# Designing a nanobody against a DUF3227 protein

The target is the DUF3227 domain-containing protein of a Candidatus Bathyarchaeota archaeon.

Target sequence: MNFIPVKEEEKAVILDKLRETFREVIASSMGSSVCEVVDFYFRMNLGKEPYEALWDNPPAFFDILQRVFGSGTEIFVRLLVDGINRKYGLRYDAEVFMKLMGDKNEESKTRFREILRRIFGSRNLEVK

Starting nanobody, numbered sequentially along the chain: EVQLVESGGGLVQAGGSLRLSCVASGINSNIYLMAWYRQPPGNERDWVATILRRGNAYADSVKGRFTVSRDNAKNTLYLQMNSLEPEDTATYYCWDIANRIWGQGTLVTVSS

In silico complex, binder last:
């Protein structure tokens, strides 16, 4: 099965919109400086921002979240998916995101990137 | 049906200390994503602190003076407030992030 790779320009747009959504969810639910704590742990452990880590290696993203939130990690992912759904008028199931993040194979990573592309890619939405 | 009950508020002089408690009860009382907010008189509700597994987070205005902690055996979240200032006067609420439930609040008044 061949998956179309995401162009650098489209990836940059996707990550920027994901960053915005991630920060909105954290700020509204937990307070804005929780973003700094999360950013710190991702930088210290992976040398990346959370959104880059999610794109590059979803299982590693999940592992870092567990260090920050512990047993609350699955709840945080549910809140993120809820935020995405509300912002973009979508109905993704948080269980789908959880499963794709947990799988360590290339097909799950490619499938997850395709979902992000559909949500945040330029051909699905015009942002004004 | 999670219930949150705050206590420990009261009148205290500037420079003083108080410890607030938030007791969580009901099903799923072991949820760990919880925060403290406060509402100064005539103002909107402001975030104060969030308890995390690692690296608890604080608003800039309380950093170094307030400490959040948890006692899992008692299912209780604490807010230790030191070096209180009149600007800390507010009703303090705990917030269960997962269940989106507020407590009833406890009033803290800091006199100059």

All structures and binding outcomes here are computer predictions, not measurements.

## 1. R53G

Problem: In the binder's CDR2, R53 makes a backbone-to-backbone hydrogen bond with target V68 and rests against F69 and G70. Claim: the R53G mutant is predicted to bind better than the starting design, our baseline. Agree or disagree?

Solution: Disagree; predicted binding is about equal, so the baseline stays. G53 bonds to the backbones of target V68 and F69, suggesting that the main chain matters more here than the arginine side chain.

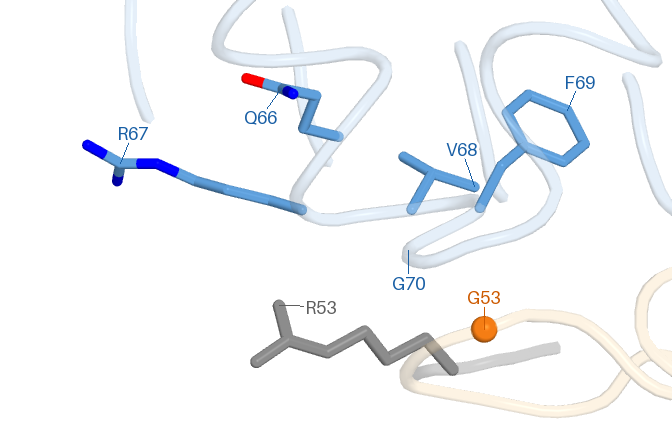
R53G, with the old residue in gray, the new one in orange and target V68, F69 and G70 in blue. Each close-up shows one of several predicted models, with close polar atoms joined by dashes; the text counts only contacts that most of the models share.

## 2. I31V and I97P

Problem: I31 in CDR1 has no steady target contact, while I97 in CDR3 packs against target S29 and M30. Are I31V and I97P together likely to harm binding?

Solution: Yes, they are predicted to be harmful. No reliable binding pose emerges. Proline may distort CDR3 beside target M30, but the two effects cannot be separated.

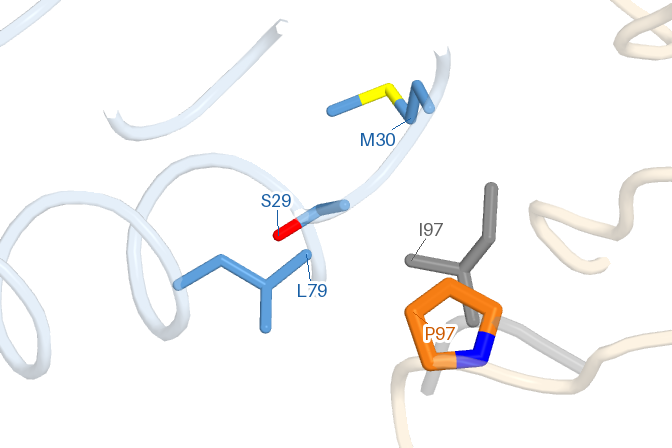
I97P beside target S29, M30 and L79.

## 3. A59Q and A98M

Problem: A59 in CDR2 lacks a steady partner, and A98 in CDR3 touches target I75. Would you expect A59Q with A98M to make a better or a worse binder?

Solution: A worse binder, by prediction. The complex is too uncertain to assign contacts. Methionine might crowd target I75, though the glutamine could also be responsible.

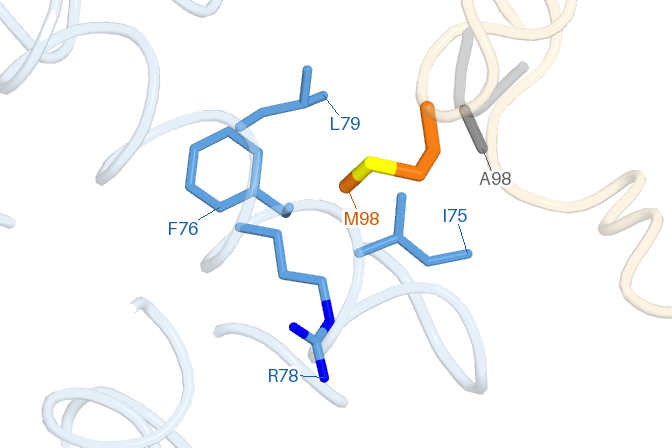
A98M near target I75, F76, R78 and L79.

## 4. G55L and R100Q

Problem: G55 in CDR2 grazes target V37 and Y41, and R100 in CDR3 just reaches target L79 and D82. Is G55L with R100Q an upgrade?

Solution: No, a predicted downgrade. The mutant cannot be placed with confidence, and the faint original contacts do not explain why. Perhaps the loop needs glycine's flexibility at position 55.

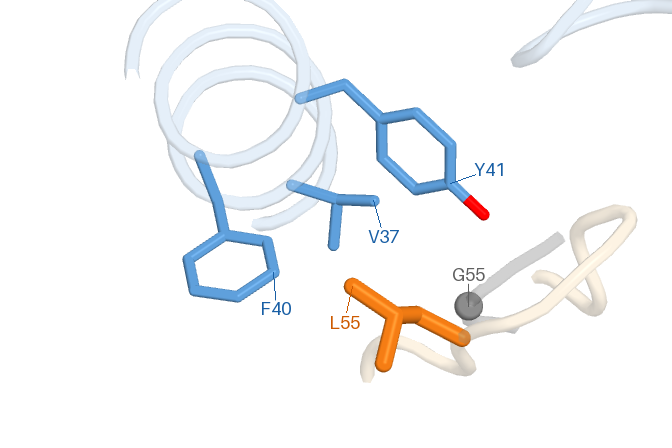
G55L near target V37, F40 and Y41.

## 5. L52A

Problem: L52 in CDR2 sits among target V34, V37, V68 and F69. Would the L52A mutant bind more weakly than the baseline, or more strongly?

Solution: Far more weakly, according to the prediction, and without a dependable pose. Those target residues form a hydrophobic patch, which alanine is probably too short to cover.

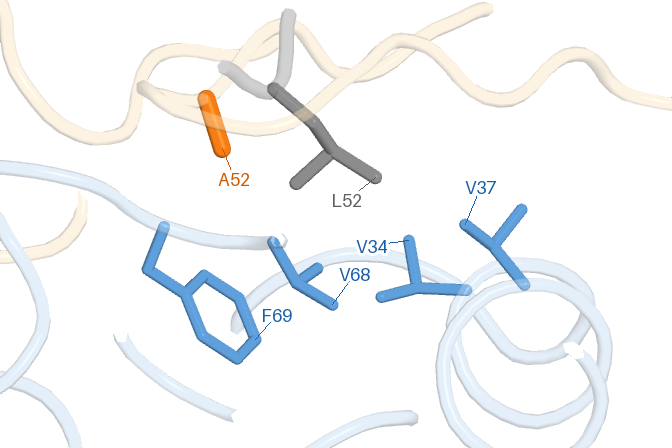
L52A overlaid on the baseline's pose, with target V34, V37, V68 and F69.

## 6. A57Q

Problem: A57 in CDR2 lies against target V34. Claim: the A57Q mutant is predicted to bind better than the baseline. Agree or disagree?

Solution: Disagree; predicted binding is far worse. No convincing complex forms. A methyl group suits close packing against valine, whereas glutamine is probably too long or too polar for this spot.

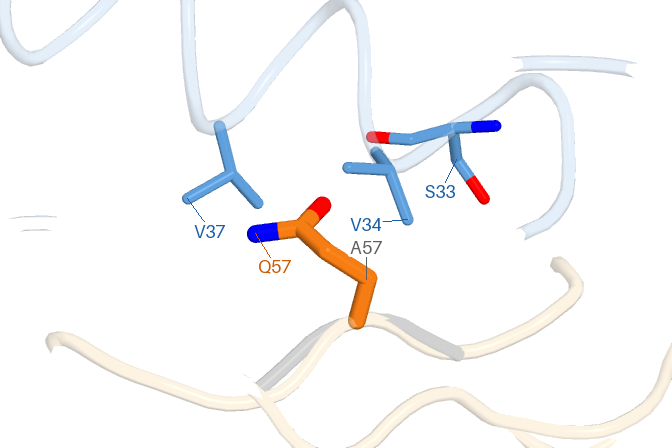
A57Q overlaid on the baseline's pose, with target S33, V34 and V37.

## 7. I97H

Problem: Binder I97 contacts target S29 and M30. Is I97H likely to harm binding?

Solution: Yes, it is predicted to be very harmful, and the binder's placement becomes uncertain. Isoleucine offers a nonpolar surface to the target's methionine, which histidine's flat, polar ring likely cannot reproduce.

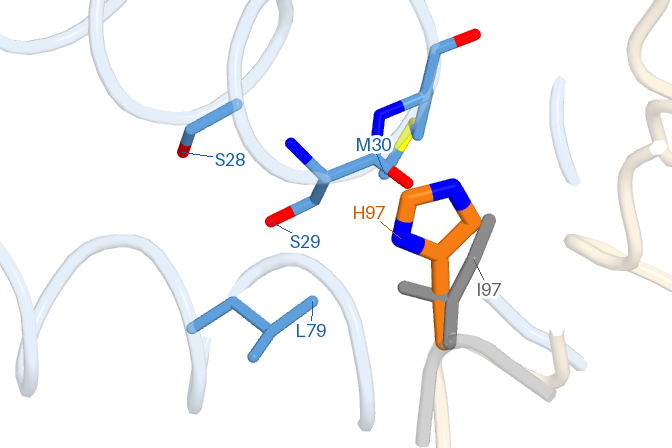
I97H overlaid on the baseline's pose, with target S28, S29, M30 and L79.

## 8. Y32F and I97L

Problem: Y32 in CDR1 leans on target S71, and binder I97 on target S29 and M30. Would you expect Y32F with I97L to make a better or a worse binder?

Solution: A worse binder is predicted, with no trustworthy pose. Both substitutions are conservative: one removes a hydroxyl and the other moves a side-chain branch. Shape may matter beside target M30, but neither change is tested alone.

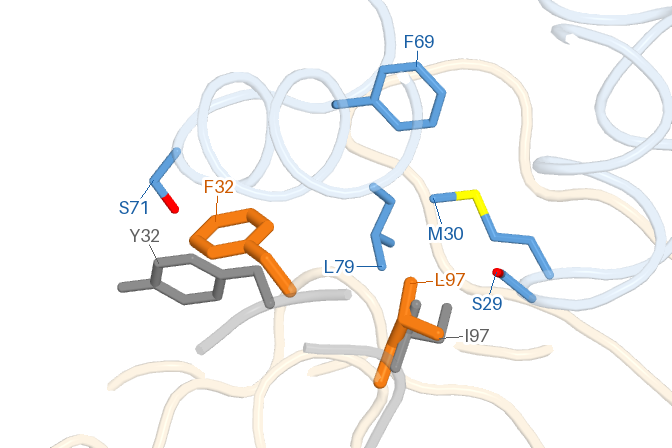
I97L and Y32F with target S29, M30, F69 and S71.

## 9. Y32P and A98G

Problem: Binder Y32 touches target S71, and binder A98 touches target I75. Is Y32P with A98G an upgrade?

Solution: Yes, a predicted upgrade, and this mutant becomes the baseline. P32 now packs against target I75, which G98 only brushes. Binder L33 loses its contact with target M30, as binder R53 does with target F69. Proline's compact, nonpolar ring plausibly suits I75, and glycine may make room for it, but the gain belongs to the pair.

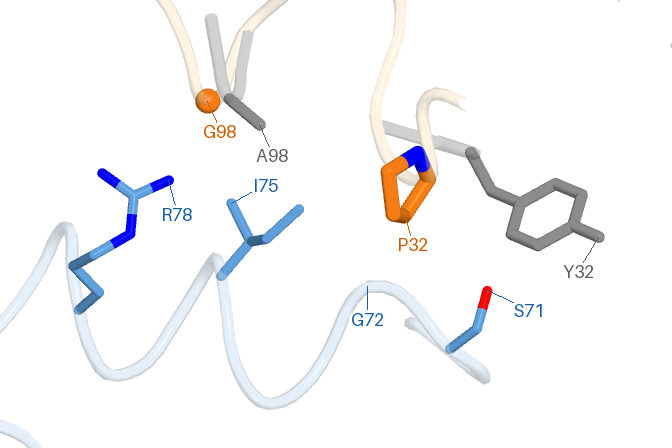
Y32P and A98G with target S71, G72, I75 and R78.

## 10. L52F and R54G

Problem: In CDR2, L52 meets target V34, V37, V68 and F69, while R54 lies against target Y41. Would the mutant with L52F and R54G bind more weakly than the baseline, or more strongly?

Solution: Probably neither; the predictions are roughly equal, and the baseline stays. F52 keeps leucine's partners, and the G54 backbone hydrogen-bonds to target Y41 and the backbone of V68. Other contacts appear, including binder T50 against target M30, but binder R53 and W95 lose their hydrogen bonds to target V68 and S29, respectively. Gains and losses may cancel.

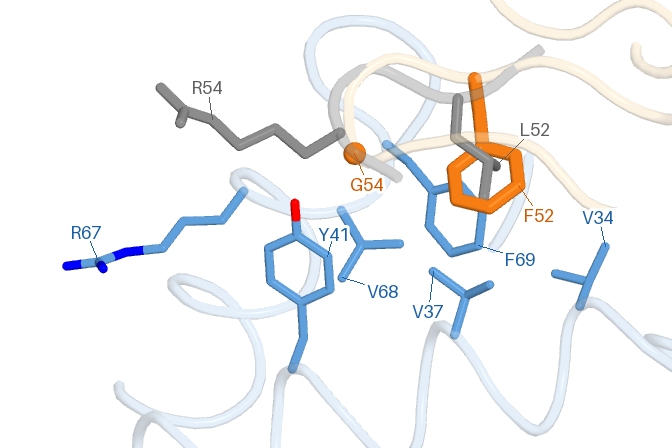
L52F and R54G with target V34, V37, Y41, V68 and F69.

## 11. R54G

Problem: Binder R54 rests on target Y41. Claim: R54G alone is predicted to give a better binder than the baseline. Agree or disagree?

Solution: Agree; predicted binding improves, and R54G joins the baseline. The G54 backbone hydrogen-bonds to target Y41 and the backbones of R67 and V68, although binder L52 loses touch with V68. Glycine probably lets the loop bend into a shape that allows these bonds. By comparison, L52F appears to offset this benefit in the previous mutant.

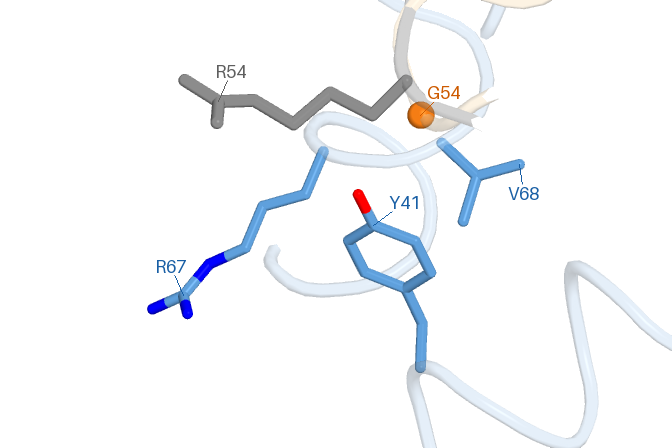
R54G beside target Y41, R67 and V68.

## 12. R53P and N56M

Problem: Binder R53 now hydrogen-bonds to the backbones of target Q66 and V68 and touches G70. N56, also in CDR2, skims target V37. Are R53P and N56M together likely to harm binding?

Solution: No, they are predicted to be beneficial, and both enter the baseline. P53 gives up those bonds and packs against target F69 and G70, while M56 still only skims V37. Binder L52 loses contact with target V34 and V37, and binder G54 loses its bond to target R67. The contacts do not readily explain the gain. Proline may hold the loop in a favorable shape, though methionine could contribute too.

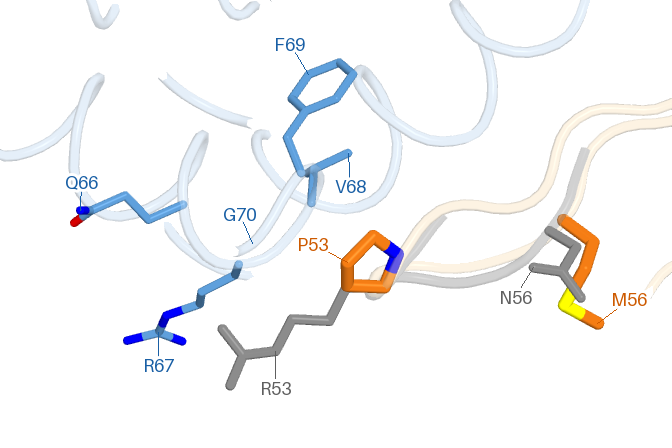
The R53P and N56M mutant near target V68, F69 and G70.

## 13. G55E and I97L

Problem: Binder G55 lightly touches target V37, and binder I97 sits against target M30. Would you expect G55E with I97L to make a better or a worse binder?

Solution: A far worse binder is predicted, with no reliable pose. Glutamate may restrict the loop or put a charge beside nonpolar V37, and leucine may fit M30 poorly. Both mutants containing I97L fare badly, but each carries another substitution.

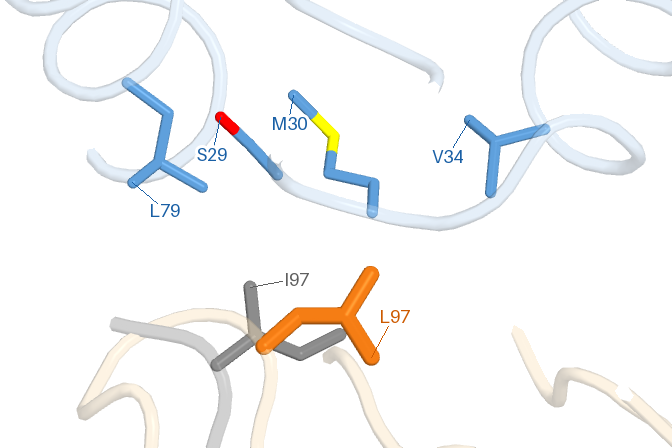
I97L near target S29, M30, V34 and L79.

## 14. T50V

Problem: T50 in CDR2 hydrogen-bonds to the backbone of target M30 and contacts V34. Is T50V an upgrade?

Solution: No, a large predicted downgrade, leaving the complex unresolved. Valine nearly matches threonine in shape but has a methyl in place of the hydroxyl. The likely cost is a target backbone group left without its hydrogen-bond partner.

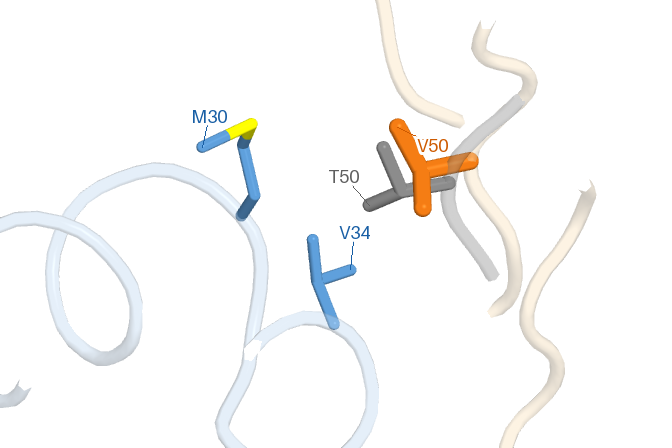
T50V beside target M30 and V34.

## 15. P32Y and L52M

Problem: Binder P32 now nestles against target S71, G72 and I75, and binder L52 against target F69. Would the mutant with P32Y and L52M bind more weakly than the baseline, or more strongly?

Solution: Much more weakly, the prediction says. M52 reaches target V34, V37, V68 and F69, but Y32 only grazes target S71, and neighboring binder L33 loses target G72 and I75. Loosened CDR1 packing is a plausible cause, although methionine may carry its own cost despite touching more of the target.

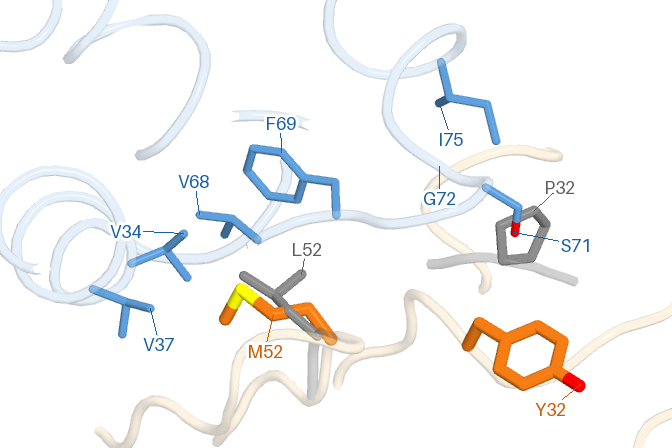
L52M and P32Y with target V34, V37, F69, S71, G72 and I75.

## 16. P32E and I97H

Problem: Binder P32 contacts target S71, G72 and I75, while binder I97 contacts target M30. Claim: the mutant with P32E and I97H is predicted to bind better than the baseline. Agree or disagree?

Solution: Disagree; predicted binding is far worse, and no credible pose is found. I97H alone is very damaging in the starting design, so it could account for this result. Placing glutamate's charge near target I75 may add to the harm.

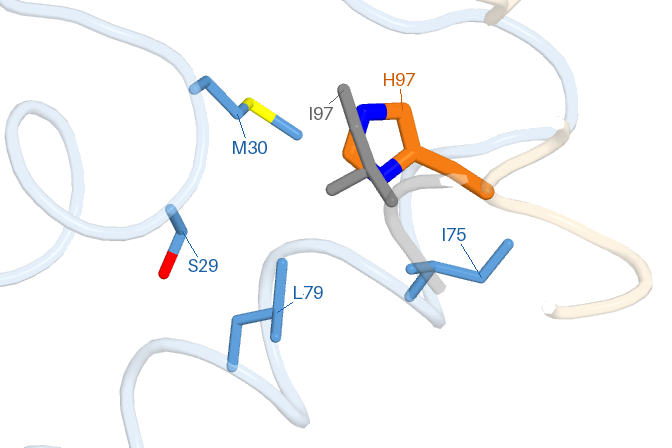
I97H near target S29, M30, I75 and L79.

## 17. L33T and Y58W

Problem: L33 in CDR1 packs against target F69, G72 and I75, while Y58 in CDR2 scarcely reaches target S33. Are L33T and Y58W together likely to harm binding?

Solution: Yes, they are predicted to be very harmful, so the baseline stays. The mutant's contacts are too uncertain to read. Smaller, polar threonine probably covers this nonpolar surface poorly, though the bulky tryptophan may share the blame.

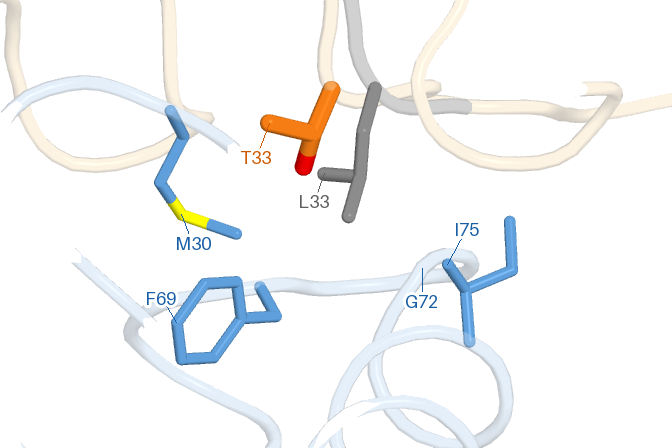
L33T overlaid on the baseline's pose, with target M30, F69, G72 and I75.

## The best design

Mutant 12 is the best overall. It carries Y32P, R53P, R54G, N56M and A98G, has a confidently modelled interface, and is predicted to bind far better than the starting nanobody.

Final sequence: EVQLVESGGGLVQAGGSLRLSCVASGINSNIPLMAWYRQPPGNERDWVATILPGGMAYADSVKGRFTVSRDNAKNTLYLQMNSLEPEDTATYYCWDIGNRIWGQGTLVTVSS

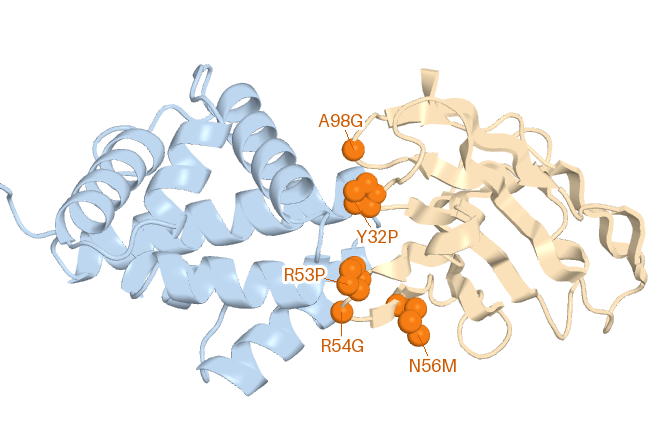
The final complex, with the target in pale blue, the binder in pale orange and side chains that differ from the start as orange spheres.

## What this target wants from a binder

The predictions favor compact, nonpolar side chains against target F69, G70, S71, G72 and I75, supplied by binder P32, L33, L52 and P53. Leucine looks best among the residues tried at position 52, where alanine seems too small and phenylalanine appears to fit less well. Each proline arrives with a second substitution, so its individual benefit is uncertain.

Around target M30 and V34, the favored binder keeps a hydroxyl at T50, a small side chain at A57 and isoleucine at position 97. Framework W47, never varied, joins T50 in hydrogen-bonding to the M30 backbone. Glycine is favored at binder position 54, where the main chain bonds to target Y41 and V68.

The predictions argue most directly against shrinking binder L52, removing the T50 hydroxyl, or putting larger polar residues at positions 57 and 97. Evidence against replacing binder P32, L33 or G55 comes only from paired substitutions. Binder R100 ends up near target R86, another positive charge, and whether relieving that pairing would improve the final design's predicted binding is untested.